How does an antibody grip a surface where exposed backbone, small side chains and charges of both signs lie close together? This site on 5-carboxymethyl-2-hydroxymuconate isomerase, from Pseudomonadota, poses that problem across its helices and loops, since any polar group that gives up water needs a partner in return.

Target sequence: MPHLHMEYTANLPQLDADKALLRFNHALVASGQFSEFDIKSRALKVETFRVGTGLGERGFVHVKLALLSGRSPEIKKQLSQSLLAVLQELCEWPASVELQLAVEIVDIDRESYAKLSFGH

Starting antibody Fv: VH: QVQLQQSGPRLVRPSQTLSLTCAISGDSISNGSSVWSWIRQSPSRGLEWLGRTIYAVGFGNEYAVSVKSRITVNPDTSRNQFTLQLNSVTPEDTALYYCARRRASDEGNAFDYWGQGTLVTVSS VL: QSALTQPASVSGSPGQSITISCTGTSSDIGNYDDITWYQQHPDKAPKVLLYYVSKRYSGVSSRFSGSKSGNTASLTISGLQAEDQADYHCSSLISINSIVFGGGTKLTVL

The two are predicted to dock like this:
């Protein structure tokens, strides 16, 4: 079930979003927490953005992993740390950009989540 | 249908290496939705998880803290099997050893297929 | 690493209901829902009964049910049958690299 969302600022040309999503999906498989086929990731390039009030060149990459509720805090911390490690290693981040990389884990309400699968 | 077939010696001397093999049929060791594990059982400790391997970009391993310094799990894709190596064994390692498959799933982490078990005795 | 506490043995008569407890801490039971129950007959490997506290695995009788309250998970077997005589184990997946099992409970059907 997990849904991964990556939002990134447009001033990061070294970031290959498609490659990043595959590497995130590999890390999620390696966690042993999810069936491979259930992992769904997407990316959004943010053209209009601001970081704080400063005038310097700034940017961010924010990854949100939404997963069904009921996992322990330790498992969620391990998942966020694994994804952050992938983020750090994705590419040579531009030294000219004051960059923030972050991962957020969000619970999805298990009792109200609905899903159908076809053609398997 | 998934089957796990165990093999290996049943008597091991103290300080030597315990080595067991688990052969897989009906599934692949490279199936990224399957987590391949070793679990042991003794009267004094009950069921005890030892470690696992899983395929993502290659094989990644995790081990129980209690045995982490002594354990290795070795996948073998050509034979569709994985081995347990436990170094420097003592009589406390005497147990019934199982390999098992766990599904990586949002619905929980159950071991749904188990090997037949191998009773390993560690004594001189 | 914390062990989950189960009673060493329980007994019941055919047709009765029995409950087996699995007690831990907030960090392995109380705030956590990935709790699994296994049935193990003599000389056989464990077989999964329930996962995620209360969900029955495919092919498992509705006589088996599960619940959790505070730091205790419970397996209830209703309509007890002779075939239910076995060892029962609980487990909790507390981290990606750590699974904790209970000590096991021997169920005797009288």

Residues are numbered sequentially along each chain, not by an antibody scheme. Every structure and outcome here is a computed prediction rather than a laboratory measurement. Each mutant is compared with the parent sequence, the best design so far.

## Heavy-chain 105

Q: What does heavy-chain Ser105Asp do in CDR-H3?

A: Computed binding is essentially unchanged, and the parent sequence stays. Serine only grazes target Gln33, Phe34, Ser35 and Arg71. Aspartate brushes Gln33 and Ser35 without finding a salt bridge, while light-chain Tyr52 loses its hydrogen bond to the target's Ser69 backbone.

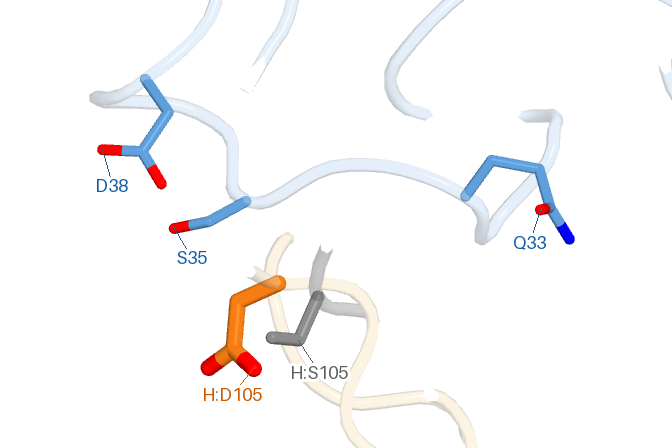
Heavy-chain Ser105Asp, with the old side chain gray, the new one orange, and target Gln33, Ser35 and Asp38 blue. Only one of the repeated predictions is pictured each time, with dashes for its possible hydrogen bonds; the description keeps to bonds found in a majority of the models.

## Heavy-chain 32 and 104

Q: What about heavy-chain Gly32Ala in CDR-H1 with Ala104Arg in CDR-H3?

A: The calculation disfavors the pair. Gly32 skims target Val29, while Ala104 lies against target Gly32 and Phe34 and shares a backbone hydrogen bond with Ser35. The mutant cannot be placed reliably, so contacts offer no explanation.

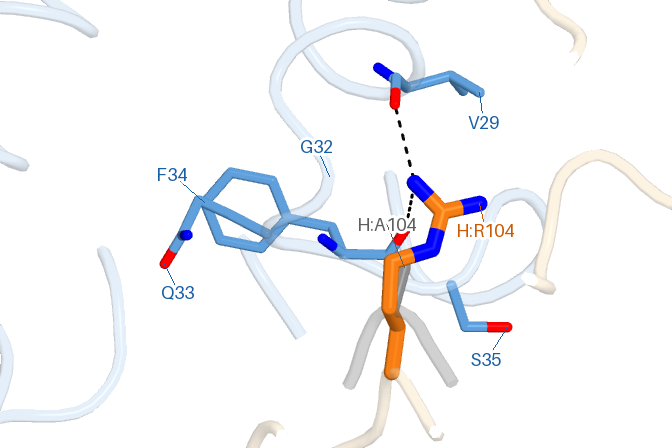
Heavy-chain Ala104Arg with target Gly32, Phe34 and Ser35.

## Heavy-chain 32

Q: And heavy-chain Gly32Ser by itself?

A: Computed binding goes up, and this becomes the parent sequence. Where glycine hardly reaches target Val29, serine rests against target Glu36. A small polar side chain plausibly suits that acidic neighbor.

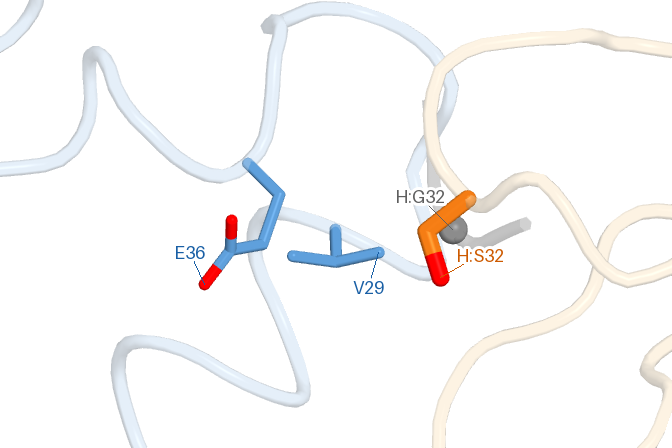
Heavy-chain Gly32Ser with target Val29 and Glu36.

## Heavy-chain 33, light-chain 55

Q: How does heavy-chain Ser33His in CDR-H1 fare with light-chain Lys55Asp in CDR-L2?

A: The mutant is predicted to bind more weakly. Ser33 hydrogen-bonds to target Ser35, and Lys55 sits near the likewise positive target Arg110. Reversing that charge looks attractive, but the mutant's placement is uncertain and neither mutation can be blamed alone.

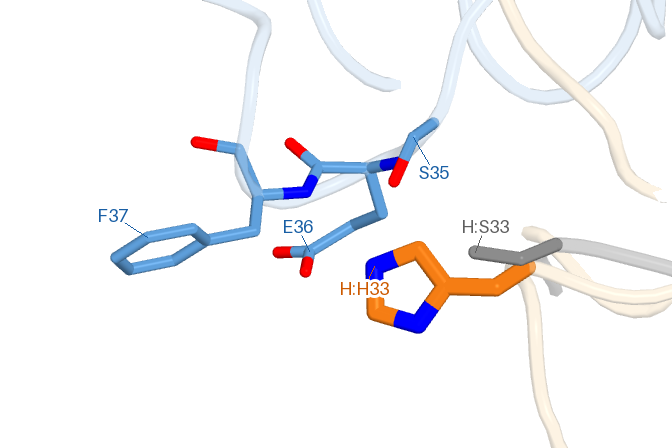
Heavy-chain Ser33His with target Ser35, Glu36 and Phe37.

## Heavy-chain 52 and 54, light-chain 95

Q: What happens with heavy-chain Arg52Lys and Ile54Tyr in CDR-H2, plus light-chain Ser95Thr in CDR-L3?

A: Computed binding goes down. Arg52 hydrogen-bonds to the backbone of target Ala30, Ile54 leans on that alanine, and Ser95 grazes target Glu74, Ile75 and Gln78. A shorter donor or bulkier ring might disturb the fit around Ala30, but no dependable structure shows this.

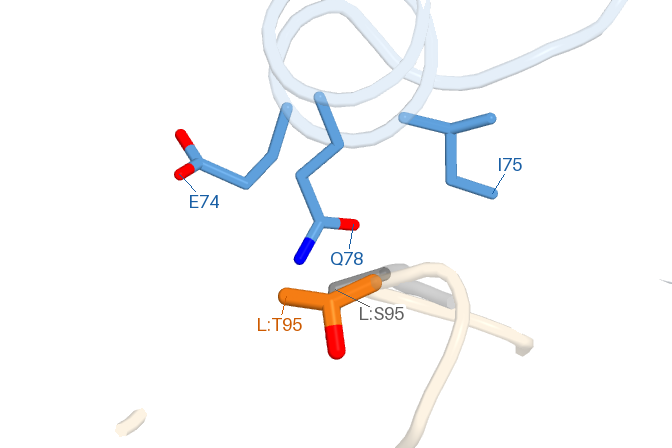
Light-chain Ser95Thr with target Glu74, Ile75 and Gln78.

## An amide at heavy-chain 106

Q: What follows from heavy-chain Asp106Gln in CDR-H3?

A: The calculation disfavors it. Aspartate forms a salt bridge with target Arg71 and a hydrogen bond to the target's Met1 backbone. Glutamine still touches target Leu68 but loses both interactions, which apparently outweighs any relief from repulsion by target Asp38.

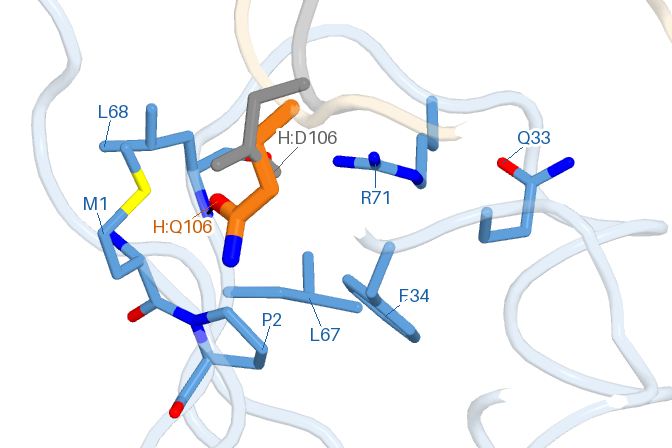
Heavy-chain Asp106Gln with target Met1, Leu68 and Arg71.

## Heavy-chain 60, light-chain 96

Q: What about heavy-chain Gly60Ser in CDR-H2 with light-chain Ile96Leu in CDR-L3?

A: This mutant is predicted to bind more tightly, and both mutations carry forward. Ser60 meets target Ala30, where glycine has no stable contact. Leu96 keeps target Ser31 and Gln78 while trading Leu79 for Gln33, and light-chain Ser95 settles against target Glu74. Either mutation could supply the gain.

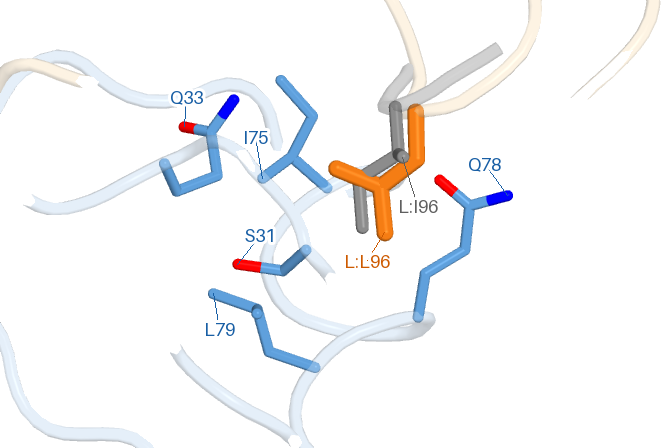
Light-chain Ile96Leu with target Ser31, Gln33, Gln78 and Leu79.

## Light-chain 32

Q: How does light-chain Tyr32Asn in CDR-L1 compare?

A: It is favored by the calculation and joins the parent sequence. Tyrosine covers target Arg71 and Ser72, asparagine only Ser72. Light-chain Asp33 gains packing against target Gly70, while light-chain Ser95 loses it at target Glu74. Perhaps the smaller residue lets the loops fit more closely.

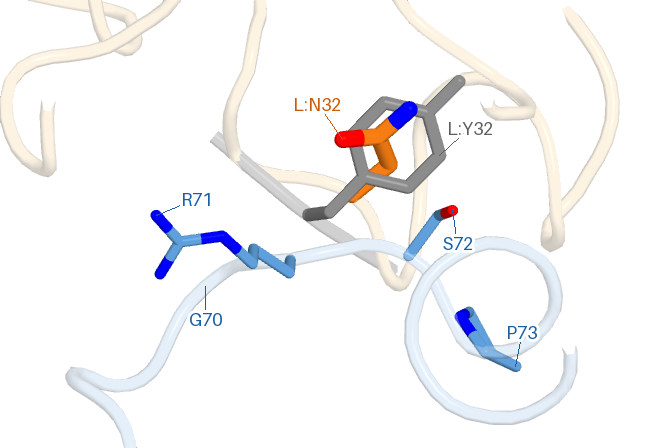
Light-chain Tyr32Asn with target Gly70, Arg71 and Ser72.

## Heavy-chain 57

Q: What does heavy-chain Val57Pro do in CDR-H2?

A: Computed binding holds about level, so valine stays. Both residues rest against target His26, suggesting that either compact nonpolar side chain serves.

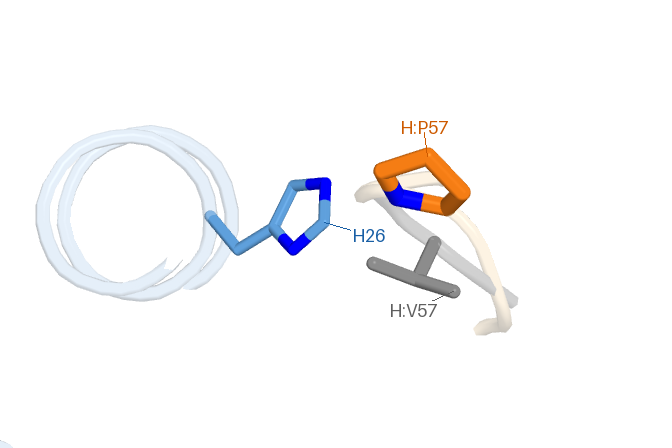
Heavy-chain Val57Pro with target His26.

## A ring at heavy-chain 106

Q: How does heavy-chain Asp106Tyr fare?

A: It is predicted to bind more weakly. Tyrosine lies against target Met1, Asp38 and Leu68 but gives up the Arg71 salt bridge and Met1 hydrogen bond. As with glutamine, packing seems a poor substitute for the carboxylate.

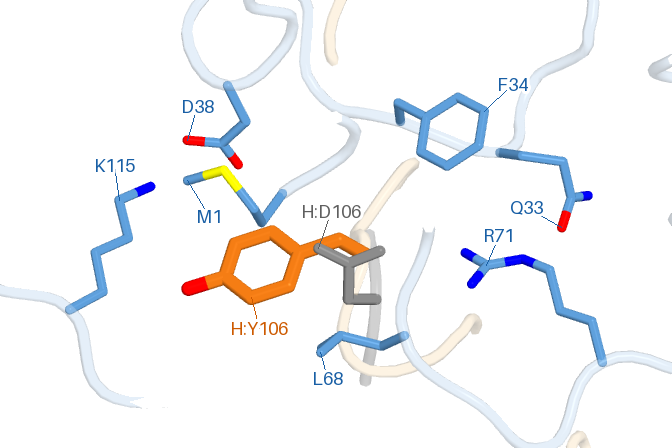
Heavy-chain Asp106Tyr with target Met1, Asp38, Leu68 and Arg71.

## Heavy-chain 109, light-chain 93

Q: What comes of heavy-chain Asn109Gln in CDR-H3 with light-chain Leu93Gln in CDR-L3?

A: Computed binding goes up, and both are kept. Their own contacts do not explain it: position 109 still skims target Gly32 and Gln33, and position 93 still meets target Ile75. The effect may be indirect, as heavy-chain Arg52 gains a hydrogen bond to the target's Ser31 backbone and light-chain Ser95 regains target Glu74.

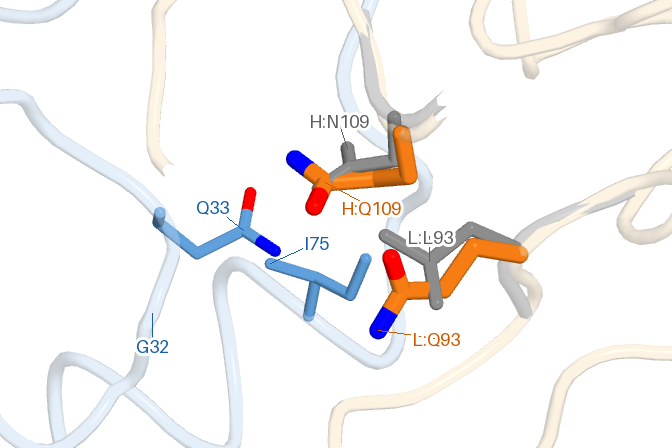
Light-chain Leu93Gln and heavy-chain Asn109Gln with target Gly32, Gln33 and Ile75.

## Heavy-chain 32, light-chain 33

Q: And heavy-chain Ser32Asn with light-chain Asp33Pro in CDR-L1?

A: Computed binding falls sharply. Asn32 presses against target Glu36, which serine by now only brushes. Pro33 still touches target Gly70 but loses aspartate's backbone hydrogen bond to it, a plausible cause since proline has no amide hydrogen, though it is not tested alone. Contacts elsewhere with target Ala30, Ser31 and Pro73 also go.

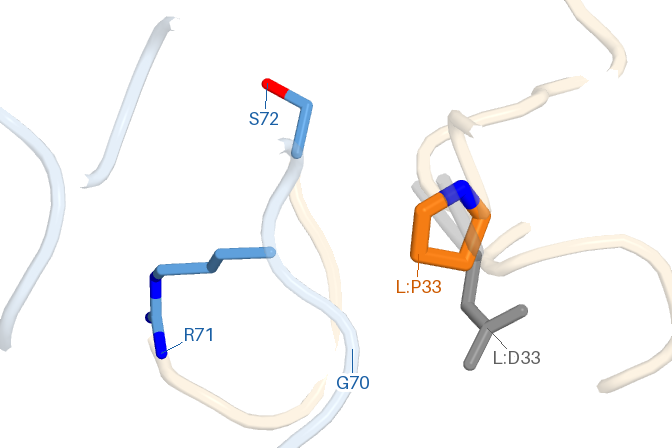
Light-chain Asp33Pro with target Gly70, Arg71 and Ser72.

## Heavy-chain 54, light-chain 31

Q: What about heavy-chain Ile54Thr with light-chain Asn31Tyr in CDR-L1?

A: The pair is disfavored by the calculation. Tyrosine, like asparagine, contacts target Pro73, but the smaller, more polar threonine loses isoleucine's packing against target Ala30. That loss may be responsible, although the mutations are not separated.

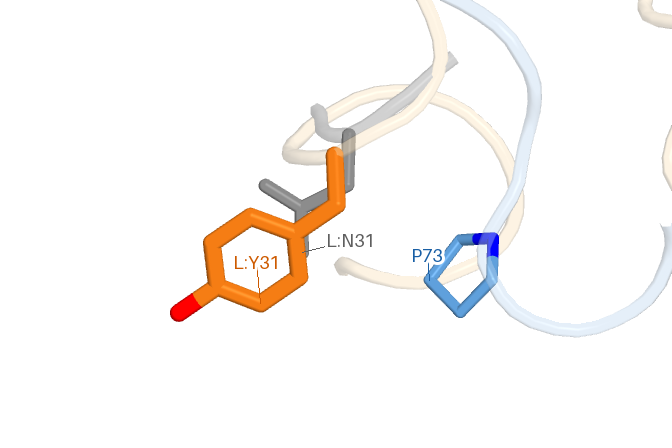
Light-chain Asn31Tyr with target Pro73.

## Heavy-chain 104

Q: What does heavy-chain Ala104Leu do?

A: The calculation shows no clear preference, so alanine stays. Leucine spreads from target Gly32 through Ser35 but loses the backbone hydrogen bond with Ser35. Heavy-chain Asp106 gains a salt bridge to target Lys115, and light-chain Gln93 a hydrogen bond to target Gln33. The gains and the loss may cancel.

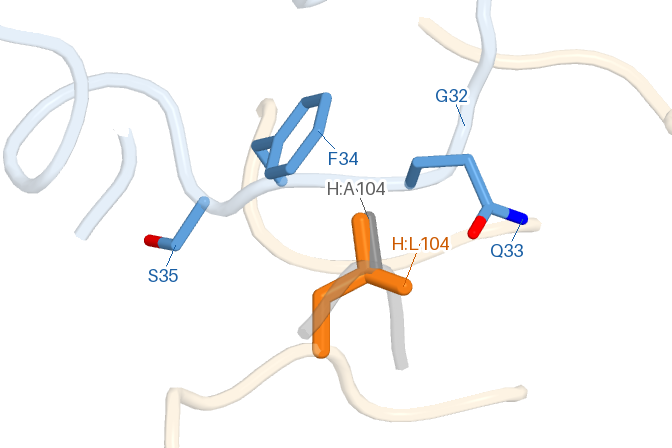
Heavy-chain Ala104Leu with target Gly32, Gln33, Phe34 and Ser35.

## Heavy-chain 106, light-chain 95

Q: How does heavy-chain Asp106Pro fare with light-chain Ser95Tyr?

A: The mutant is predicted to bind far more weakly. Proline loses aspartate's hold on target Met1, Leu68, Arg71 and Arg110, and tyrosine loses serine's contact with target Glu74. This fits the other Asp106 replacements, though Tyr95 may share the blame.

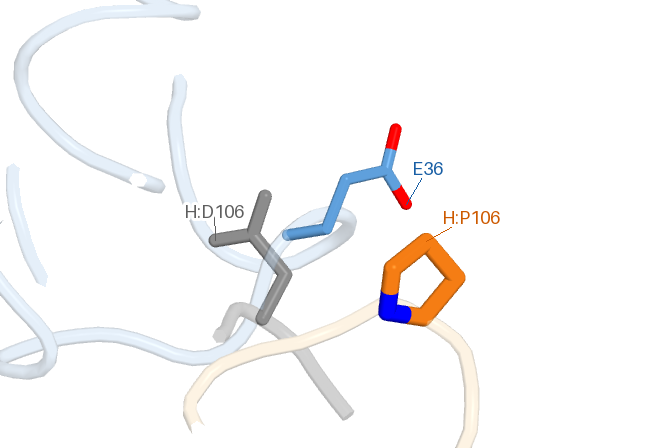
Heavy-chain Asp106Pro with target Glu36, the old binder overlaid on the new pose.

## Heavy-chain 33 and 109, light-chain 94

Q: What happens with heavy-chain Ser33Asn and Gln109Asn, plus light-chain Ile94Pro in CDR-L3?

A: Computed binding goes up, and all three carry forward. Where serine now only grazes target Ser35, Asn33 hydrogen-bonds to it and to the target's Glu36 backbone. Position 109, asparagine again, has no lasting contact, and Pro94 preserves isoleucine's backbone hydrogen bond to target Ser72. Asn33's longer reach is a plausible explanation, but no mutant isolates it.

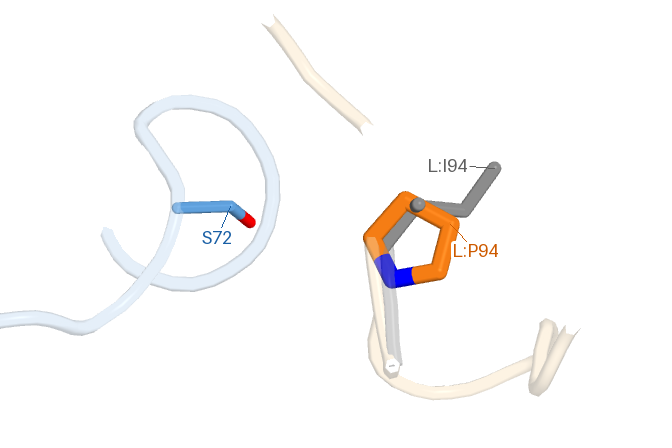
Light-chain Ile94Pro with target Ser72.

## What the target asks of a binder

That mutant is the best overall, predicted to bind far more tightly than the start, with a confidently modelled interface. It carries heavy-chain Gly32Ser, Ser33Asn and Gly60Ser, and light-chain Tyr32Asn, Leu93Gln, Ile94Pro and Ile96Leu.

Final antibody Fv: VH: QVQLQQSGPRLVRPSQTLSLTCAISGDSISNSNSVWSWIRQSPSRGLEWLGRTIYAVGFSNEYAVSVKSRITVNPDTSRNQFTLQLNSVTPEDTALYYCARRRASDEGNAFDYWGQGTLVTVSS VL: QSALTQPASVSGSPGQSITISCTGTSSDIGNNDDITWYQQHPDKAPKVLLYYVSKRYSGVSSRFSGSKSGNTASLTISGLQAEDQADYHCSSQPSLNSIVFGGGTKLTVL

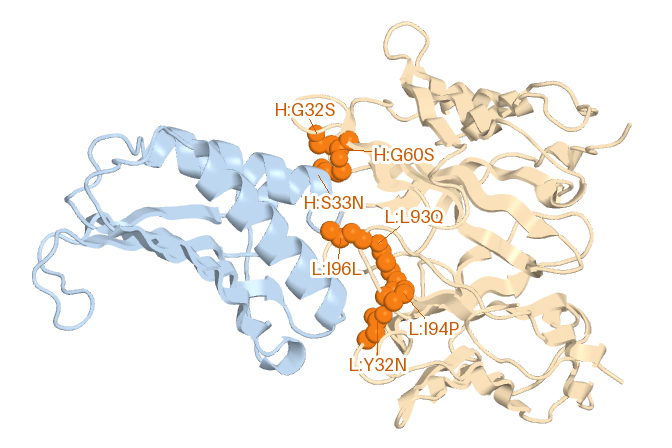
The final complex, with the target pale blue, the binder pale orange, and side chains differing from the start as orange spheres.

The predictions most clearly favor aspartate at heavy-chain 106, paired with target Arg71 and the Met1 backbone. Single mutations also support small polar residues: serine at heavy-chain 32 and asparagine at light-chain 32.

With less certainty, they favor hydrogen-bond partners for the target's exposed backbone: heavy-chain Asn33 at Glu36, heavy-chain Arg52 at Ala30 and Ser31, and the backbone of light-chain Asp33 at Gly70. Aliphatic side chains appear to suit heavy-chain 54, against target Ala30, and light-chain 96, against target Ile75 and Gln78.

The predictions argue against replacing heavy-chain Asp106 with a neutral residue and, on paired evidence, against proline at light-chain 33 or arginine at heavy-chain 104. Extra contact alone, as with heavy-chain Leu104, need not raise computed binding. They favor a close fit that keeps the target's polar groups paired.